# Nanobody recognition of ribosomal protein uL23

A binder to this site on the large ribosomal subunit protein uL23 of Enterococcus faecalis faced a mixed chemical problem. Leucine, alanine and phenylalanine offered nonpolar surface to bury, but neighbouring acidic and basic groups would need either polar partners or continued access to water. All structures and outcomes here were computed rather than measured, with effects on binding estimated from models of the complex.

Target sequence: MELLDVIKRPVITEKSMLAMDEKKYTFEVDTRANKTLVKQAVESAFDVKVANVNILNVRPKFKRMGKYAGYTKKRRKAIVTLTEDSKEIQLFEAAE

Starting nanobody: EVQLLESGGGLVQPGGSLRLSCAASGFTFSSNSMSWVRQAPGKGPEWVSGIHYSGDTIYYADSVKGRFTISRDNSKNTLYLQMNSLRAEDTAVYYCAKLVYDIAEGQIKEYRGQGTLVTVSS

The predicted pose of the binder on its target:
Amino acid sequence: MELLDVIKRPVITEKSMLAMDEKKYTFEVDTRANKTLVKQAVESAFDVKVANVNILNVRPKFKRMGKYAGYTKKRRKAIVTLTEDSKEIQLFEAAE
Amino acid sequence: EVQLLESGGGLVQPGGSLRLSCAASGFTFSSNSMSWVRQAPGKGPEWVSGIHYSGDTIYYADSVKGRFTISRDNSKNTLYLQMNSLRAEDTAVYYCAKLVYDIAEGQIKEYRGQGTLVTVSS
Repeated sequence: MELLDVIKRPVITEKSMLAMDEKKYTFEVDTRANKTLVKQAVESAFDVKVANVNILNVRPKFKRMGKYAGYTKKRRKAIVTLTEDSKEIQLFEAAE
Repeated sequence: EVQLLESGGGLVQPGGSLRLSCAASGFTFSSNSMSWVRQAPGKGPEWVSGIHYSGDTIYYADSVKGRFTISRDNSKNTLYLQMNSLRAEDTAVYYCAKLVYDIAEGQIKEYRGQGTLVTVSS
């Protein structure tokens, strides 16, 4: 698996946005990714130093849409904490 | 503009060694983490090794651990891959690579050079 396939997208919620003040960043990652692969991918893509990675598995959820029903896809998230001396990850364009 | 130029590939017998080089320009090499990626004929790209911009953190794929050594010389803007105990399955085009997060598309992108061919054959 290539490192560019490890990180799918940043997860942006009110909670994850507040966590950025503490140098914590949340990403949806490949379901096969482990802590080591996530650390490698984040450090490589963003040129930062990662202190810790916490993996979260998001269970499929049962959903009903009219008379049809099914489960949502399995997802994996990672909360990446940077070292204090690391630069921040920029996920949004800077103010113009 | 980012420019990456690989060299040092060639034909070698199993058990042999090669040293690959990658000359980098168009960005601040000393502040960028770098990696090697290879692509065997008819297969998809495979990440091989990575090195943090500080030089203090190094990663290898399990398939090459103990045989390959990544290094960098920031004064020469050059990335290296020392390949020892080469096997037939190491035959591939080897690329020096840099990952970048594209904010506008929300995606990780890869810059890589033209590659250098390594052939391991009897």

Residues are numbered sequentially along each chain, without an antibody scheme. Each mutant was made from, and compared with, the running best, initially the starting nanobody. All replacements were in the binder.

## Y101T

The Y101T mutant was dropped, being predicted to bind far worse. In CDR3, Y101 had rested against target P10, F46 and L91. Threonine was probably too short to cover this nonpolar patch, although the mutant complex could not be modelled reliably.

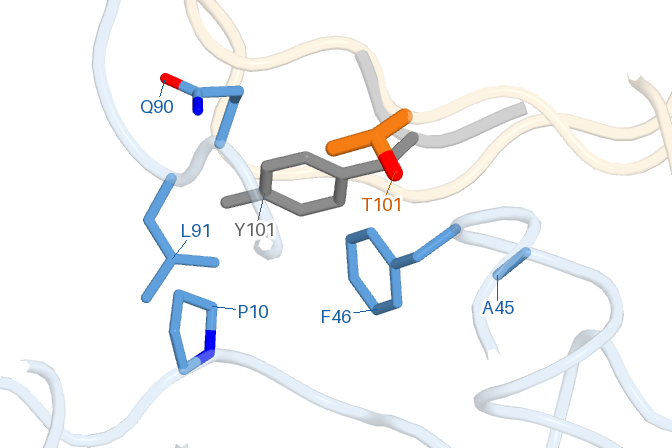
Y101T beside target P10, F46 and L91, with the old side chain gray, the new one orange and target residues blue. Dashes in these pictures mark polar contacts in a single prediction; only those that persist from model to model count as bonds in the text.

## Y53K

With Y53K, predicted affinity fell, and the tyrosine was retained. This CDR2 ring had lain against target D47. Lysine might seem a natural partner for aspartate, but no dependable binding geometry emerged, suggesting that positive charge alone was insufficient.

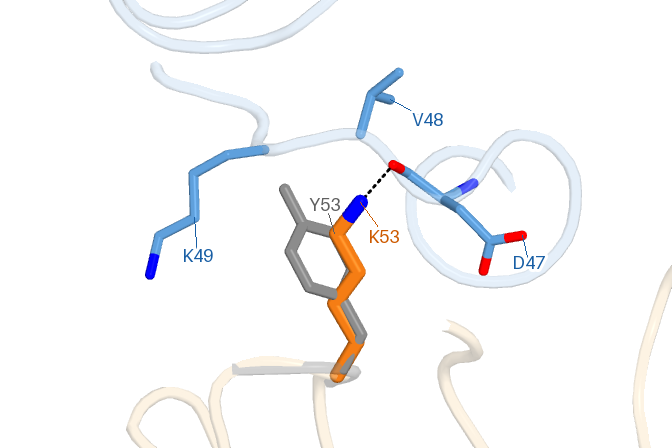
Y53K with target D47, V48 and K49.

## V100L

With V100L, the binder was expected to bind about as tightly, leaving the running best unchanged. Both side chains only grazed target A45, so the extra carbon at this CDR3 position presumably had little to bury.

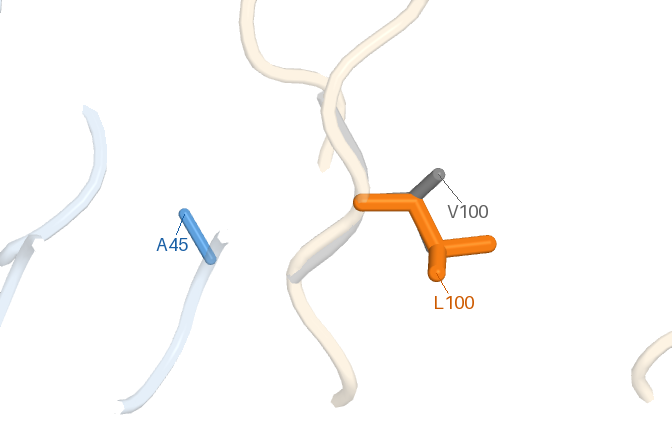
V100L beside target A45.

## Y59V

The Y59V mutant bound far worse in the prediction and was discarded. In CDR2, Y59 had leaned on target Q40 and hydrogen-bonded to target E43. The mutant's placement was uncertain, but valine's shorter reach and lack of a polar group offered a likely explanation.

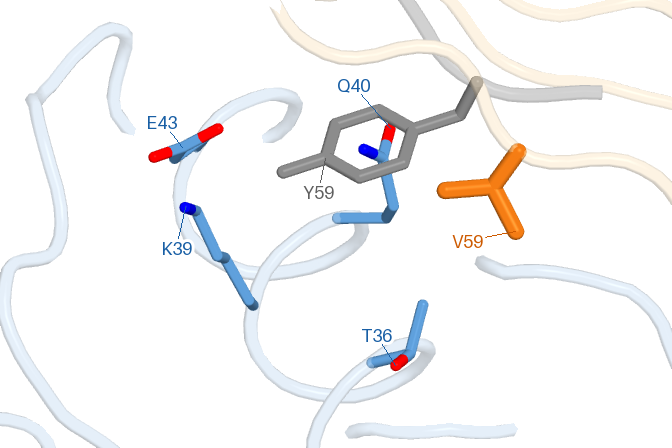
Y59V with target T36, K39, Q40 and E43.

## S31H+Y59R

With S31H+Y59R, predicted affinity stayed about where it was, and neither replacement was kept. In CDR1, histidine merely brushed target D47, as serine had. Binder R59 formed a salt bridge with target E43 but lay against the like-charged target K39, while binder H52 lost contact with that glutamate. These effects may have cancelled.

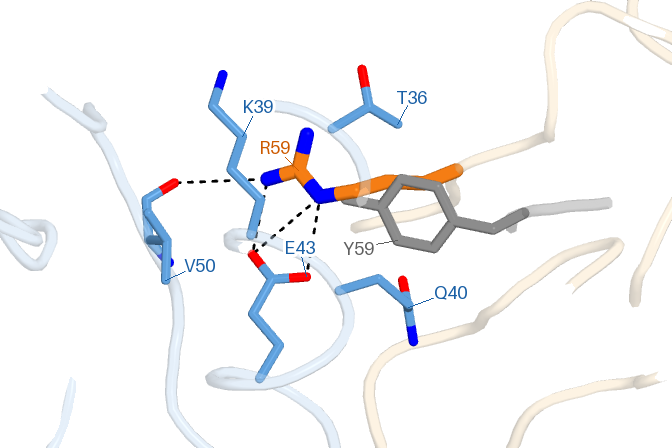
Y59R with target K39, Q40 and E43.

## S33M+Y101N

With S33M+Y101N, the binder was expected to bind far less tightly, and the pair was rejected. In CDR1, S33 had made a backbone hydrogen bond to target D47, while binder Y101 had covered the nonpolar patch. Small, polar asparagine probably suited that patch poorly, but the complex was unreliable and the two effects could not be separated.

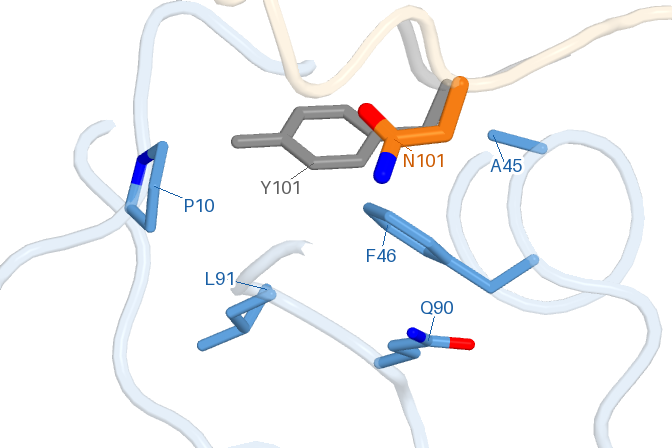
Y101N with target P10, F46 and L91.

## V100Y+Y101W

The V100Y+Y101W mutant was predicted to bind better and became the running best. Binder W101 preserved the contacts with target P10, F46 and L91 and added a hydrogen bond to the L91 backbone, although binder I103 lost contact with that leucine. Binder Y100 only skimmed target A45. The indole, a broad ring carrying a hydrogen-bond donor, was a plausible contributor, but neither replacement was tested alone.

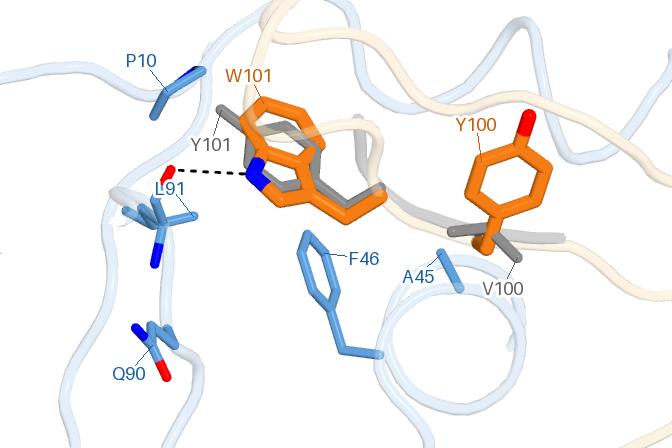
V100Y+Y101W with target P10, A45, F46 and L91.

## S35Y

With S35Y, predicted affinity rose, and the replacement was carried forward. Serine at this CDR1 position had made no lasting target contact, whereas tyrosine reached target L3. Binder L99 gained contact with target A41 and a backbone hydrogen bond to target S44, and the backbones of binder W101 and target A45 became hydrogen-bonded. Binder I108 lost target L4. The ring may have filled a gap and helped seat CDR3.

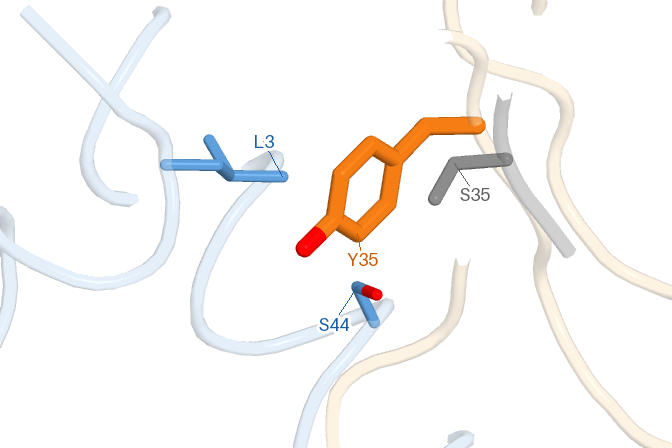
S35Y with target L3 and S44.

## W101M

With W101M, the binder was expected to bind less tightly, so tryptophan stayed. Methionine still met target P10 and F46, but lost the contact with target L91 and the hydrogen bonds to the target backbone at A45 and L91. A flexible nonpolar chain apparently replaced only part of what the indole supplied.

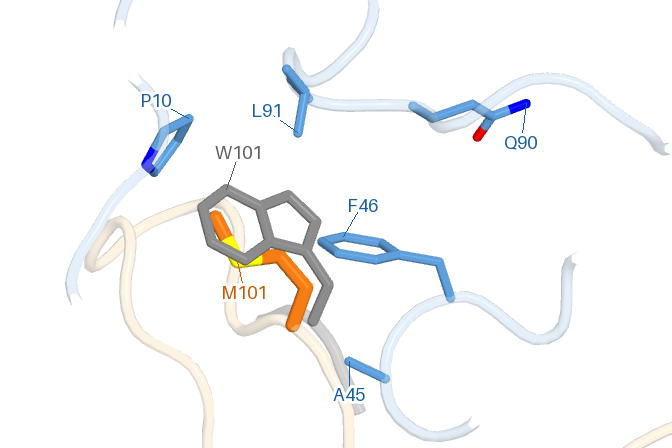
W101M with target P10, A45, F46 and L91.

## A104V

The A104V mutant showed no clear predicted gain or loss and was set aside. In CDR3, alanine and valine alike had only glancing contact with target E93, whose charged side chain probably offered little to added nonpolar bulk.

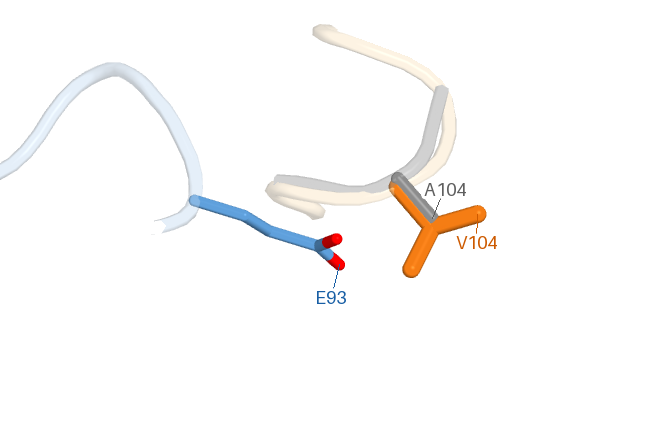
A104V beside target E93.

## Y53R

With Y53R, predicted affinity increased, giving a new running best. Tyrosine's contacts with target D47 and V48 gave way to a hydrogen bond to the D47 backbone. Binder framework residue W47 gained a backbone hydrogen bond with target M1 and contacts with target T36 and L37, although binder N32 and I108 lost target D47 and A45, respectively. Given the lysine result, arginine's reach and hydrogen-bonding geometry probably mattered more than its charge.

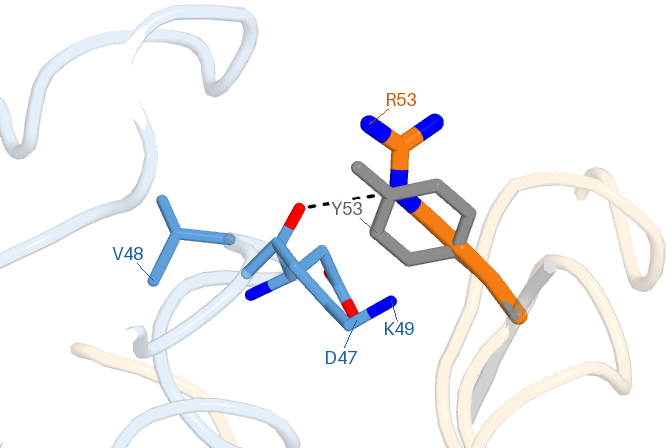
Y53R with target D47, V48 and K49.

## Y35G

With Y35G, the binder was expected to bind far less tightly, and the mutant was discarded. Binder Y35 had spanned target L3 and S44. Removing the side chain presumably left a gap and may have loosened the backbone, but no trustworthy complex was obtained.

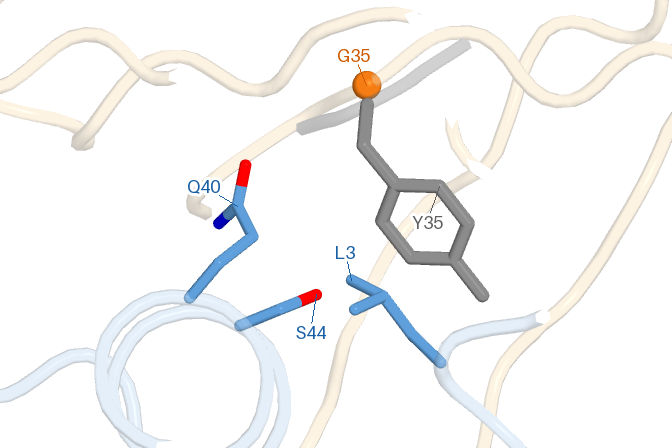
Y35G laid onto the earlier design's pose, with target L3, Q40 and S44.

## L99I+I103V

The L99I+I103V mutant was dropped, with far worse predicted binding. In CDR3, I99 kept leucine's contacts with target L3, L4, A41, S44 and A45 but lost the backbone hydrogen bond to S44. Binder V103 held target F92 and E93 but lost L91. Binder Y35, G50 and H52 also lost interactions. Branching nearer the backbone at position 99 may have disturbed the fit, though this pair alone could not establish that.

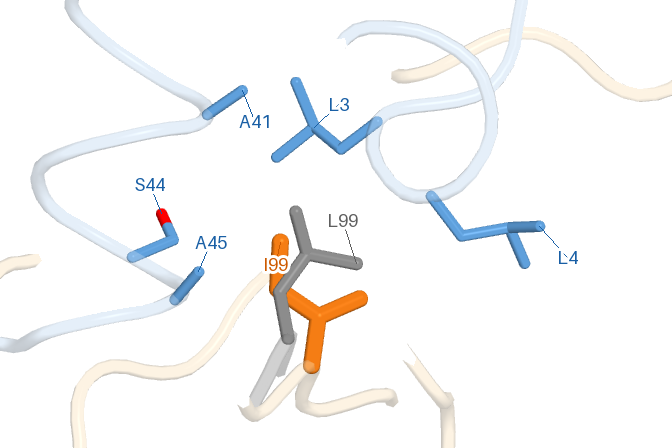
L99I with target L3, L4, A41, S44 and A45.

## Y35H+I51V

With Y35H+I51V, predicted affinity fell steeply, and neither replacement was kept. Binder H35 reached target L3 but no longer S44, and V51 in CDR2 lost a marginal contact with target Q40. The backbone hydrogen bond from binder G50 to that glutamine also disappeared. The smaller ring may have filled the space less well, but its effect was not isolated.

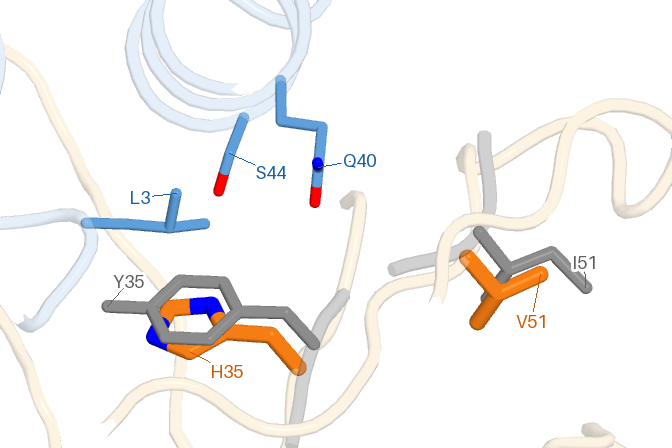
Y35H+I51V with target L3, Q40 and S44.

## G50K

With G50K, the binder was expected to bind much less tightly, so glycine remained. The backbone of this CDR2 residue had hydrogen-bonded to target Q40. So close an approach to the target helix probably left no room for lysine, though the mutant could not be placed with confidence.

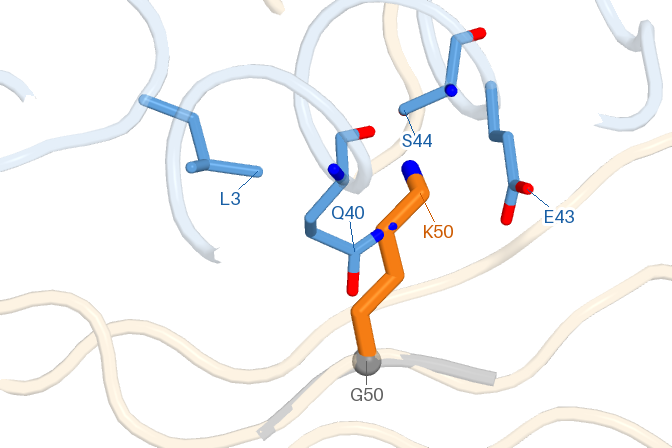
G50K laid onto the earlier design's pose, with target L3, Q40, E43 and S44.

## Y35S

The Y35S mutant was predicted to bind far worse and was rejected. Restoring serine removed this position's contacts with target L3 and S44, and binder W47 lost its interactions with target M1, T36 and L37. New contacts from binder S33 and I108 evidently did not compensate, supporting a space-filling role for tyrosine.

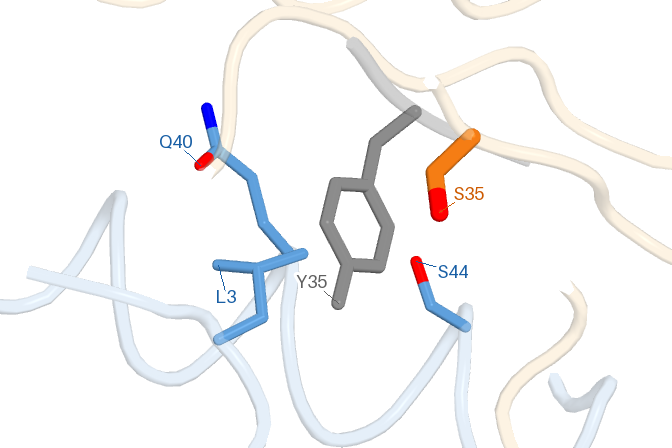
Y35S with target L3, Q40 and S44.

## I103V

With I103V, predicted affinity was essentially unchanged, and the running best stood. Valine again kept target F92 and E93 while losing L91, so that contact appeared dispensable. The large loss with L99I+I103V therefore pointed to L99I, alone or in combination.

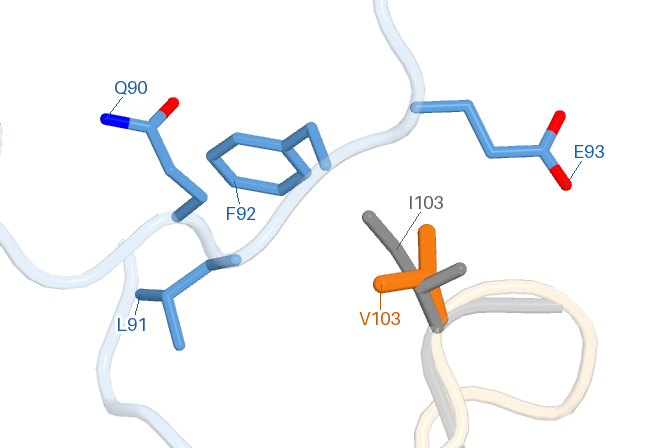
I103V with target L91, F92 and E93.

## The resulting interface

The best design overall carried S35Y+Y53R+V100Y+Y101W. It was predicted to bind far better than the start, with a confidently modelled interface.

Final nanobody: EVQLLESGGGLVQPGGSLRLSCAASGFTFSSNSMYWVRQAPGKGPEWVSGIHRSGDTIYYADSVKGRFTISRDNSKNTLYLQMNSLRAEDTAVYYCAKLYWDIAEGQIKEYRGQGTLVTVSS

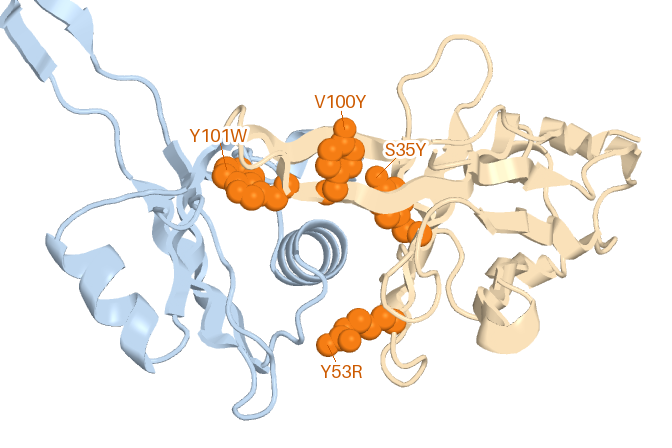
The whole final complex, with the target pale blue, the binder pale orange and side chains that differ from the start as orange spheres.

The predictions favored large aromatic side chains at two binder positions: tryptophan at 101, covering target P10, F46 and L91 while hydrogen-bonding to the backbone, and tyrosine at 35, spanning target L3 and S44. Binder L99 and W47 extended this core around target L3 and the helix bearing Q40 and S44.

Among the polar contacts, the models favored arginine at binder position 53, bonding to the target D47 backbone, and a long hydrogen-bond donor such as tyrosine at 59, reaching target E43. Binder D56, K98 and R112 formed salt bridges with target K49, D47 and E2, respectively, but were never varied.

Modest nonpolar changes at binder positions 100, 103 and 104 made little predicted difference. The predictions disfavored smaller side chains at 35 and 101, valine at 59, lysine at 53 or in place of glycine at 50, and probably branching near the backbone at 99.